Client: The target is a response regulator transcription factor from Massilia, or possibly one domain of it, and the binder is an antibody Fv.

Target sequence: MSNTFTQRELEILRLLANGKQNKSIARELGISPFTVRDHLSAIFKKTGVASRFELGLLAVRGGYSVDSREDKSLLDL

Starting design: VH: EVQLQQSGAELVRPGASVKLSCTTSGFPITDLIIHWVKQRPEQGLEWIGRLSLEVDNIKYDPKFQGKATITVDTSSNTAYLHLSSLTSEDTAVYYCDGSSDSGSVRYWGPGTSVTVSS VL: DIVMTQSPSSLTVTTGEKVTMTCKSSQSYIGFNVIVDSVTWYQQKPGQSPKLLIYWASNRASGVPDRFTGSGSGTDFTLSISGVQAEDLAVYYCQNGFGAPHTFGAGTKLELK

Predicted complex (target, then binder):
């Protein structure tokens, strides 16, 4: 079972952990919803989860909800 | 109301095959993770496998590889368990259960009795 | 392969007593460097299908009385019943709830006097 995510997969995991739906993820990343679905399919295979909900839970608990760029932005407050 | 309905009892001979059905009502089968569970007489529960259409996978316990095959017909809201090359060890009640994505809700069918008799 | 070991195999108690039973998994699931405490508990009364009691180790399913408490983490999980009632006569199963195979424990049979 692979533990390695691509940069695009990490971006999708972050948005998923923040409760975003596929079309919102596609819009934020500037890619098609088909491309988001393909990335999610790869993530499902890597993680072996039974549902999108399980993936979201793992992503939140694993700290994937925080982008390092987003962290720096929040600190500017 | 969500209900799982299972096919009727089967009396079969060794070496035969059987196909058990599990039909959802009140909820599309595509919204559930369907599990199949075996319980031999006076014995515990054994997990056979699961089907998740949302993430497009089917997983089996290794000891049921080659024995059990899970399929689905989404148009009829029906999942199937095919059991092949039956032996007396396959005599059991077979449950389907459908869980929500989070696992907070789980609907169990009434079970289908399979008796393998020579 | 995940093995779920339940203890004890049976208990005999009187109504009103507190009971505790355990479920130990042979390994914890570590996904994304996170330990997931995903044990599911079921009650199976004689002649009935199993019924969900606890999901994700400690969350009580809807309609389950608050005398049922799930706890534990890692590989060691516990189901407690405070103030056992006559209707609690059943076999209780734990199951690995995350990652296949979703192996069941052998069960703990609760008997009442």
């Amino acid at each position: 079972m692979s533990n390695t995510f691509t940069q695009r997969e990490l971006e999708i995991l972050r948005l998923l952990a923040n409760g975003k739906q596929n079309k919102s993820i596609a819009r934020e990343l500037g890619i098609s919803p088909f491309t988001v679905r393909d990335h999610l399919s790869a993530i499902f295979k890597k993680t072996g989860v039974a549902s999108r909900f399980e993936l979201g839970l793992l992503a939140v608990r694993g700290g994937y909800s925080v982008d390092s760029r987003e962290d720096k932005s929040l600190l500017d407050l | 109301e969500v209900q799982l309905q299972q096919s009727g009892a089967e009396l079969v001979r060794p070496g035969a095959s059987v196909k058990l059905s599990c039909t959802t009502s009140g909820f599309p089968i595509t919204d559930l993770i369907i599990h199949w569970v075996k319980q031999r007489p006076e014995q515990g529960l054994e997990w056979i496998g699961r089907l998740s259409l949302e993430v497009d996978n089917i997983k089996y316990d290794p000891k049921f590889q080659g024995k059990a095959t899970i399929t689905v017909d989404t148009s009829s809201n029906t999942a199937y368990l095919h059991l092949s090359s039956l032996t007396s060890e396959d005599t059991a009640v077979y449950y389907c259960d459908g869980s929500s994505d989070s696992g907070s809700v789980r609907y169990w069918g009434p079970g289908t009795s399979v008796t393998v008799s020579s | 392969d995940i093995v779920m070991t339940q203890s004890p195999s049976s208990l005999t108690v009187t109504t009103g007593e507190k009971v505790t039973m355990t479920c130990k998994s042979s390994q914890s699931y570590i996904g994304f460097n996170v330990i997931v405490d995903s044990v599911t508990w079921y009650q199976q009364k004689p002649g009935q299908s199993p019924k969900l009691l606890i999901y994700w180790a400690s969350n009580r399913a809807s309609g389950v009385p608050d005398r049922f408490t799930g706890s534990g983490s890692g590989t060691d999980f516990t189901l407690s019943i405070s103030g056992v009632q006559a209707e609690d006569l059943a076999v209780y199963y734990c199951q690995n709830g995350f990652g296949a195979p979703h192996t069941f424990g052998a069960g703990t049979k609760l008997e009442l006097k």

Where does the antibody sit?

Consultant: On a largely hydrophobic patch of helices and a connecting loop. All the structures and effects I describe are computed predictions, plausible but unverified by measurement. I mark binder residues HC or LC for heavy or light chain, numbered sequentially along each; unmarked residues are the target's.

The heavy chain gathers around A50 and S51 in the loop and reaches F44 and F53. The light chain covers the neighbouring surface, including T47, E54, L58 and R61.

Client: Does the candidate with HC D to Y at position 101 bind less well than the starting design?

Consultant: No, it is predicted to bind about as well. Either residue in this CDR-H3 position rests against S51 and hydrogen-bonds to it through the binder's backbone, so the ring adds no partner. Elsewhere, LC F32 loses contact with L58 and Y64. The starting sequence remains the working design.

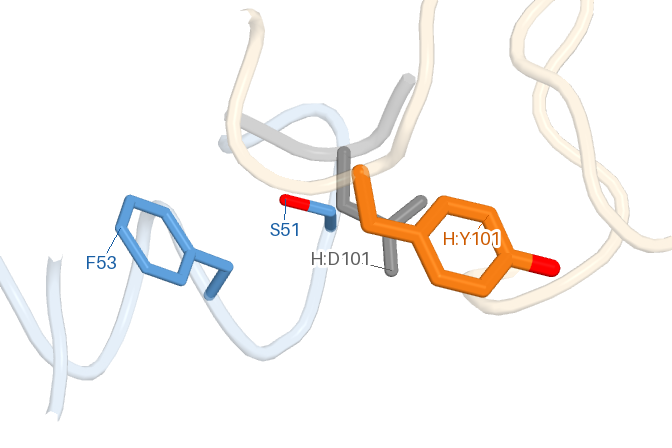
HC D to Y at position 101, with the old side chain gray, the new one orange, and target residues S51 and F53 blue. These views use one predicted model apiece and draw its polar contacts as dashes; only those that persist from model to model count as bonds in the text.

Client: Suppose HC P to S at position 28 and HC D to H at position 101 are introduced. What happens to binding?

Consultant: It is expected to improve, and both mutations enter the working design. HC position 28 has no stable contact before or after, and HC H101 meets S51 as the aspartate does. LC V36 gains contact with L58, but the contacts don't reveal which mutation is responsible.

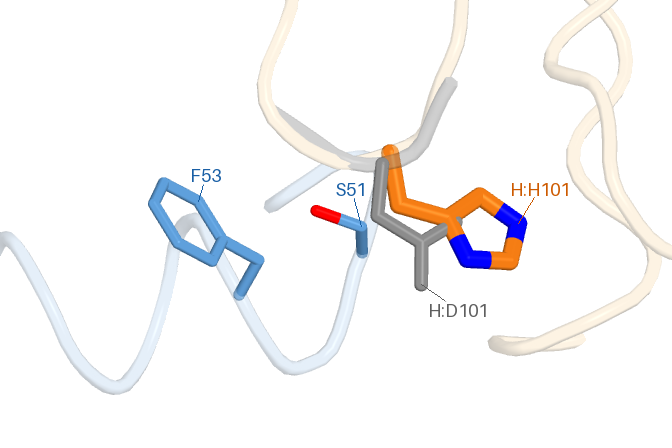
HC D to H at position 101, beside target S51 and F53.

Client: With HC I to P at position 33 and HC R to V at position 50, would binding suffer?

Consultant: Yes, predicted binding suffers badly, and the candidate has no reliable placement on the target. In the working design both residues lie against A50, and HC R50 hydrogen-bonds to the G48 backbone. Valine's side chain cannot make that bond, and proline may distort CDR-H1, so either could contribute.

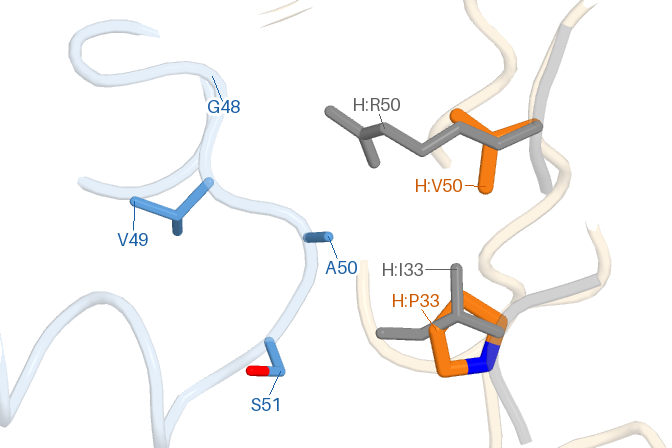
HC I to P at position 33 and HC R to V at position 50, overlaid on the earlier pose near target G48, V49, A50 and S51.

Client: Will the target be bound less tightly after HC V to M at position 55 and LC V to L at position 36?

Consultant: Yes, far less tightly in the prediction, with no dependable bound arrangement. HC V55 normally nestles against F44, A50 and S51, and LC V36 against L58. Both replacements are hydrophobic but longer, which suggests a problem of fit at one or both sites.

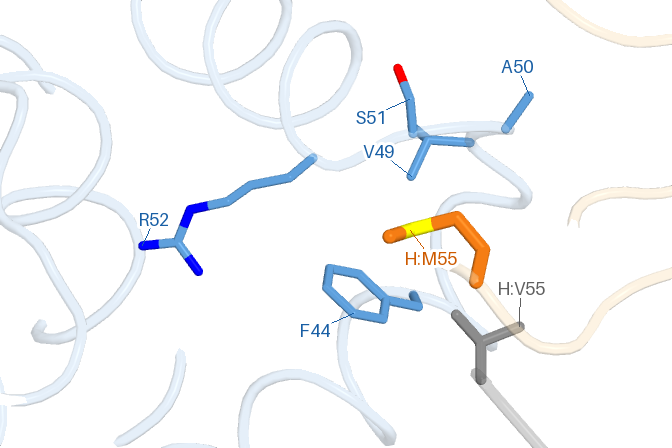
HC V to M at position 55, near target F44, A50 and S51.

Client: Does the candidate with HC R to G at position 50 and LC F to Q at position 98 bind less well?

Consultant: Yes, it is predicted to bind much less well, and its position on the target is uncertain. Glycine removes the side chain that reaches G48 and A50, while glutamine replaces a ring lying against E54 and L58 with a polar group. Both chains plausibly lose support.

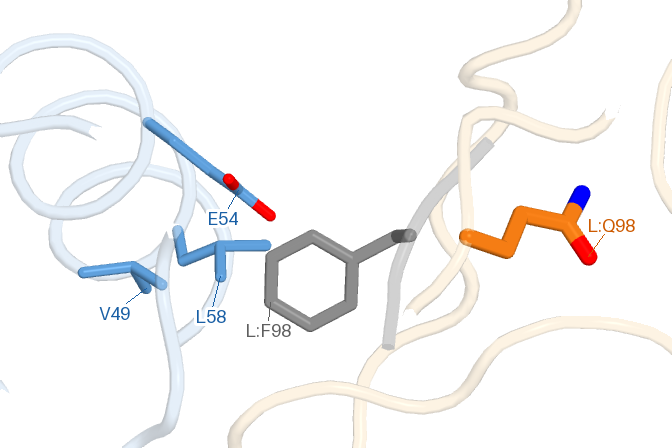
LC F to Q at position 98, with target V49, E54 and L58.

Client: Suppose the mutations are HC N to I at position 57 and HC S to M at position 102. What then?

Consultant: Binding is expected to weaken. HC N57 hydrogen-bonds to the V49 backbone, whereas isoleucine leans on F44 and K45. HC M102 simply keeps serine's contact with F53. The new packing may not repay the lost bond, though the methionine could also be at fault.

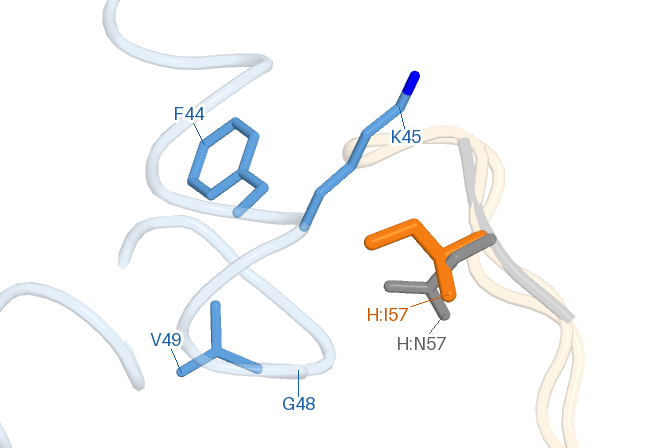
HC N to I at position 57, among target F44, K45, G48 and V49.

Client: If HC H to D at position 101 comes with LC D to N at position 37, does binding suffer?

Consultant: Yes, modelled binding suffers. HC position 101 keeps its backbone bond and packing with S51, and LC position 37 only grazes R61 either way, so the contacts leave this unexplained. Removing a negative charge near R61 might matter, as might giving up the histidine.

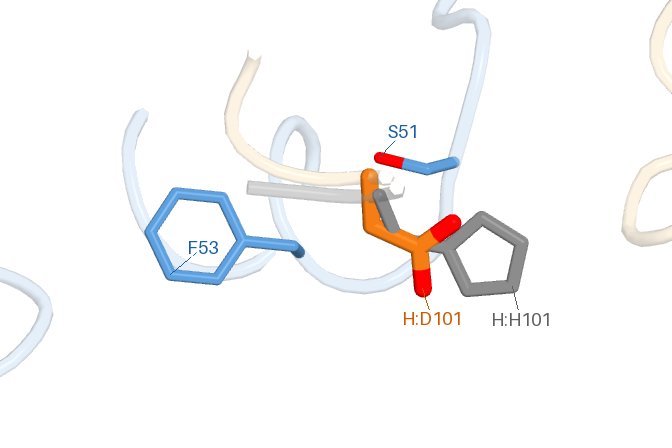
HC H to D at position 101, beside target S51 and F53.

Client: Will the target be held less tightly after HC S to A at position 102 and LC Y to Q at position 29?

Consultant: Yes, less tightly, as computed. HC A102 still meets F53, while LC Q29 loses the tyrosine's faint contact with T47. These small changes don't single out a cause, although the tyrosine might help shape CDR-L1.

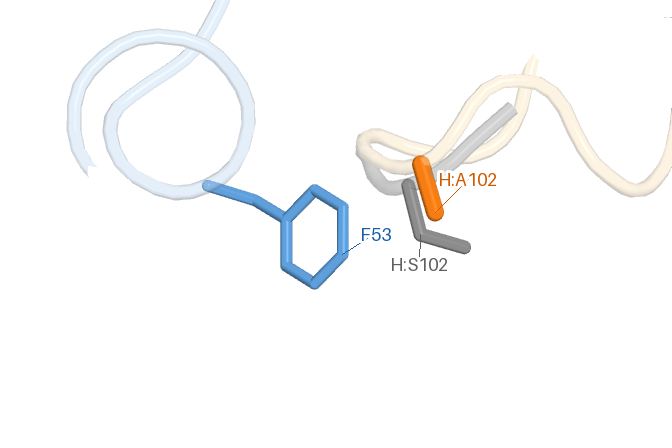
HC S to A at position 102, next to target F53.

Client: Does the candidate with LC G to L at position 31 bind less well?

Consultant: No, it is predicted to bind better, and it becomes the working design. Glycine makes no lasting contact, but leucine reaches T47 and L58, and LC W56 also gains L58. Covering that nonpolar surface apparently outweighs the losses: the hydrogen bonds from HC R50 and HC N57 to the target's loop, and LC V34's contact with G62.

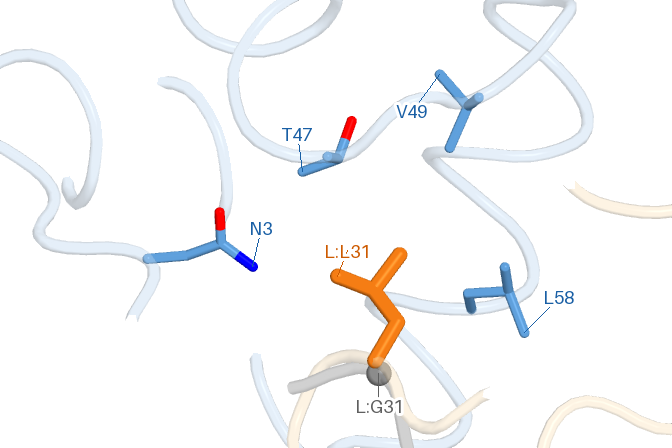
LC G to L at position 31, with target N3, T47, V49 and L58.

Client: Suppose LC L to A at position 31 and LC F to N at position 98 are introduced. How does binding respond?

Consultant: It is expected to weaken. LC A31 only brushes M1 and L58. LC N98 hydrogen-bonds to E54 but gives up the ring's contacts with V49 and L58. HC R50 regains its bond to G48, yet the polar gains seem a poor exchange for hydrophobic coverage.

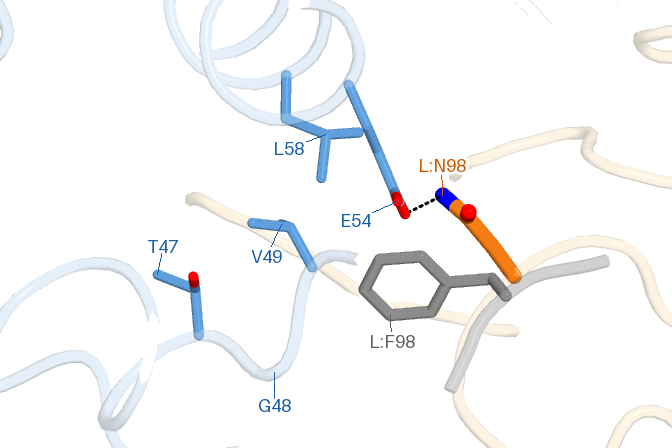
LC F to N at position 98, near target V49, E54 and L58.

Client: If LC F to I at position 98 is made alone, does binding suffer?

Consultant: Yes, predicted binding suffers. Isoleucine keeps V49 and E54 but misses L58. LC W56 also loses E54, while LC Y29 gains a bond to the T47 backbone. Hydrophobicity alone appears insufficient here; the ring's reach and flat shape probably matter.

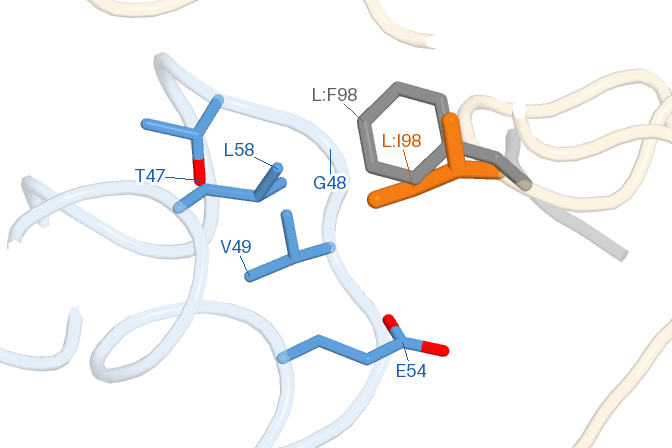
LC F to I at position 98, near target V49, E54 and L58.

Client: Will binding be looser after HC E to S at position 54 and LC V to E at position 34?

Consultant: No, it is modelled as about equally tight, and the working design stays unchanged. HC S54 preserves the hydrogen bond to the R52 backbone and rests on S51 instead of R52, suggesting that glutamate's charge is dispensable. LC E34 merely skims R61 and G62, with no salt bridge to the arginine that valine lies against.

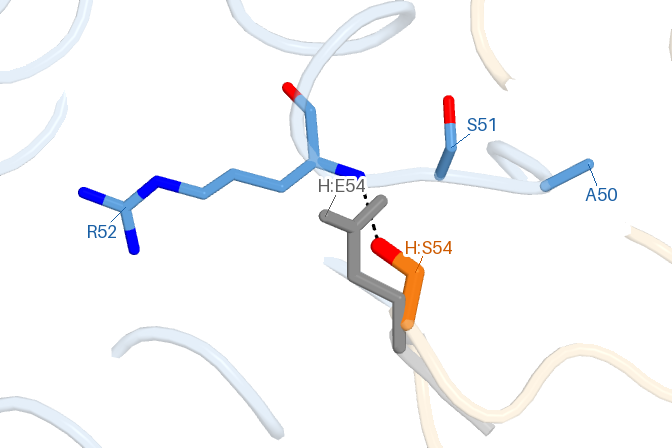
HC E to S at position 54, with the old binder overlaid on the new pose beside target A50, S51 and R52.

Client: Does the candidate with HC V to Y at position 55 and LC F to V at position 98 bind less well?

Consultant: Yes, far less well by prediction. HC Y55 keeps F44 but leaves A50 and S51 for R37, L40 and S41, hydrogen-bonding to N22 and R52. LC V98 scarcely reaches V49 and L58. HC R50 and HC N57 gain bonds to the target's loop, while HC S52 loses its own. The new contacts may reflect a shifted fit that cannot make up for the lost packing.

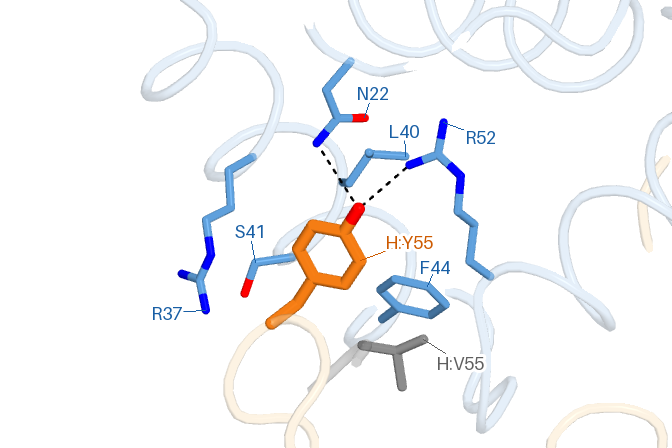
HC V to Y at position 55, with the old binder overlaid on the new pose among target N22, R37, L40, S41, F44 and R52.

Client: Suppose HC V to G at position 55 is paired with HC H to G at position 101. What happens?

Consultant: Computed binding weakens. HC G55 loses valine's packing and only brushes S41 and F44. HC G101 keeps its backbone bond to S51 but no longer packs there, and LC F98 loses E54. The glycines probably leave gaps and loosen the binder's loops.

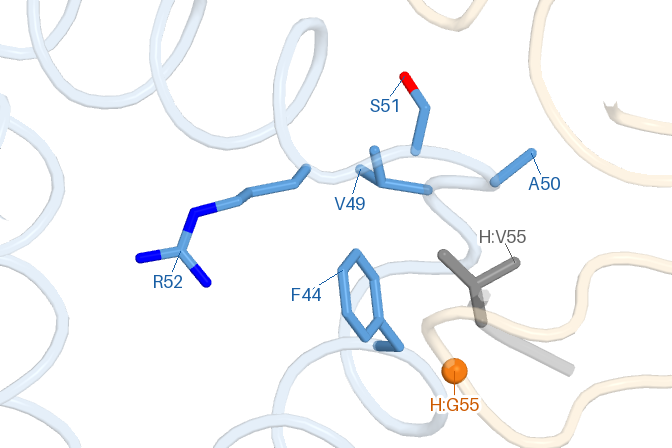
HC V to G at position 55, near target F44, A50 and S51.

Client: With HC V to Q at position 55 and LC G to R at position 99, would binding suffer?

Consultant: Yes, severely in the prediction, and no trustworthy pose emerges. Glutamine brings a polar amide to valine's place beside F44 and A50. LC G99 sits just within reach of G48, where arginine may lack room. Either could disrupt the fit.

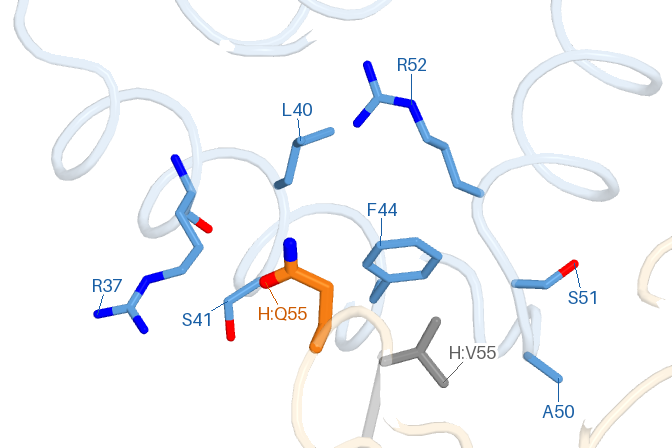
HC V to Q at position 55, with target residues including F44, A50, S51 and R52.

Client: Will the target be bound less tightly after HC I to L at position 33 and LC F to L at position 98?

Consultant: Yes, it is predicted to be bound much less tightly. Yet HC L33 still meets A50, and LC L98 retains V49, E54 and L58. LC W56 loses E54, which hardly explains so large a drop. Exact side-chain shape may matter at either position.

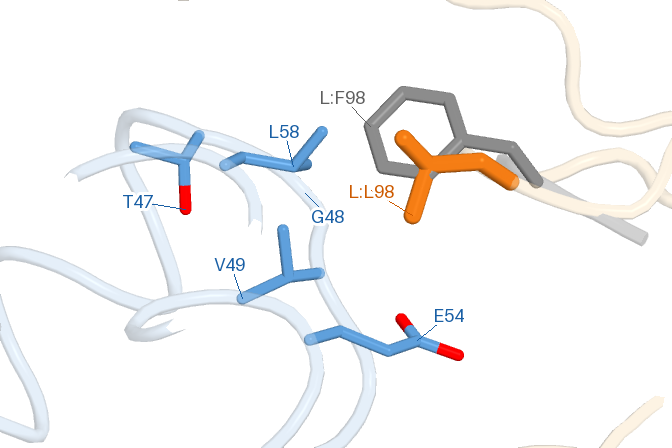
LC F to L at position 98, near target V49, E54 and L58.

Client: Does the candidate with HC V to I at position 55 and LC V to I at position 34 bind less well?

Consultant: No, it is predicted to bind better, and both mutations are kept. HC I55 holds the same F44, A50 and S51 contacts, while LC I34 keeps R61 and adds L58 and G62. Each gains a carbon while keeping valine's branching, probably filling space with little disturbance. Neither can be credited alone.

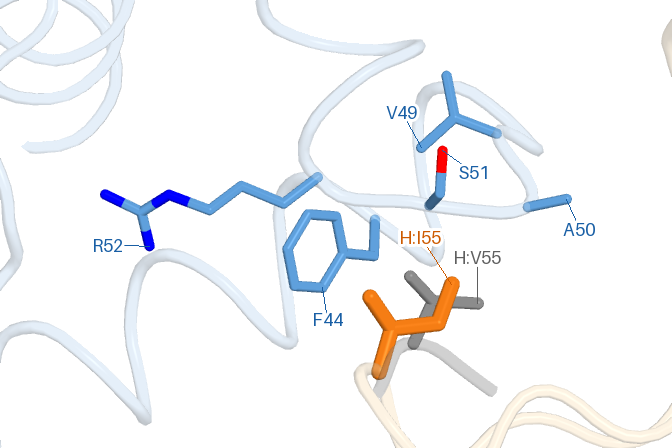
HC V to I at position 55, near target F44, A50 and S51.

Client: Which design is best overall?

Consultant: That one, carrying HC S28, HC I55, HC H101, LC L31 and LC I34. It is predicted to bind far better than the start, with moderate confidence in its interface.

Final design: VH: EVQLQQSGAELVRPGASVKLSCTTSGFSITDLIIHWVKQRPEQGLEWIGRLSLEIDNIKYDPKFQGKATITVDTSSNTAYLHLSSLTSEDTAVYYCDGSSHSGSVRYWGPGTSVTVSS VL: DIVMTQSPSSLTVTTGEKVTMTCKSSQSYILFNIIVDSVTWYQQKPGQSPKLLIYWASNRASGVPDRFTGSGSGTDFTLSISGVQAEDLAVYYCQNGFGAPHTFGAGTKLELK

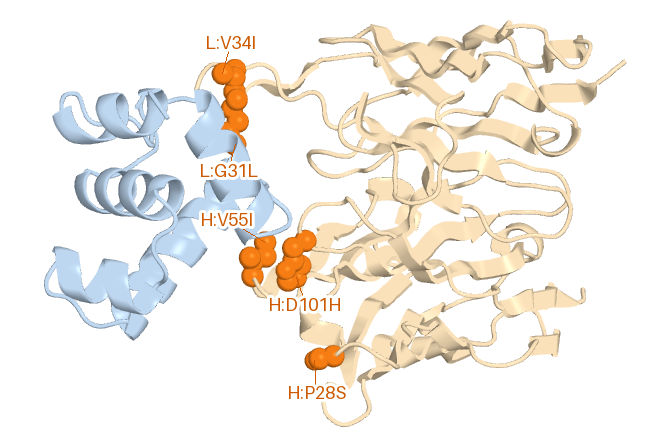
The whole final complex, with the target pale blue, the binder pale orange, and side chains that differ from the start as orange spheres.

Client: What does this target want from a binder?

Consultant: The predictions favor hydrophobic coverage around L58: leucine at LC 31, the phenylalanine ring at LC 98, and LC I34, LC V36 and LC W56 alongside. LC F32 lies among F5, L13, L55 and Y64, though no candidate varies it.

Around A50, they favor compact branched side chains, isoleucine at HC 33 and isoleucine or valine at HC 55, with HC R50 retained. HC S52 and HC E54 supply hydrogen bonds to the target's backbone, and serine appears able to replace that glutamate. HC H101 bonds to S51 through its own backbone, so its side chain's role is less clear.

They disfavor replacing LC F98 with an aliphatic or polar residue. On the evidence of paired mutations only, they also disfavor glycine or long side chains at HC 55, changes to HC I33 or HC R50, and trading snug nonpolar packing for extra hydrogen bonds.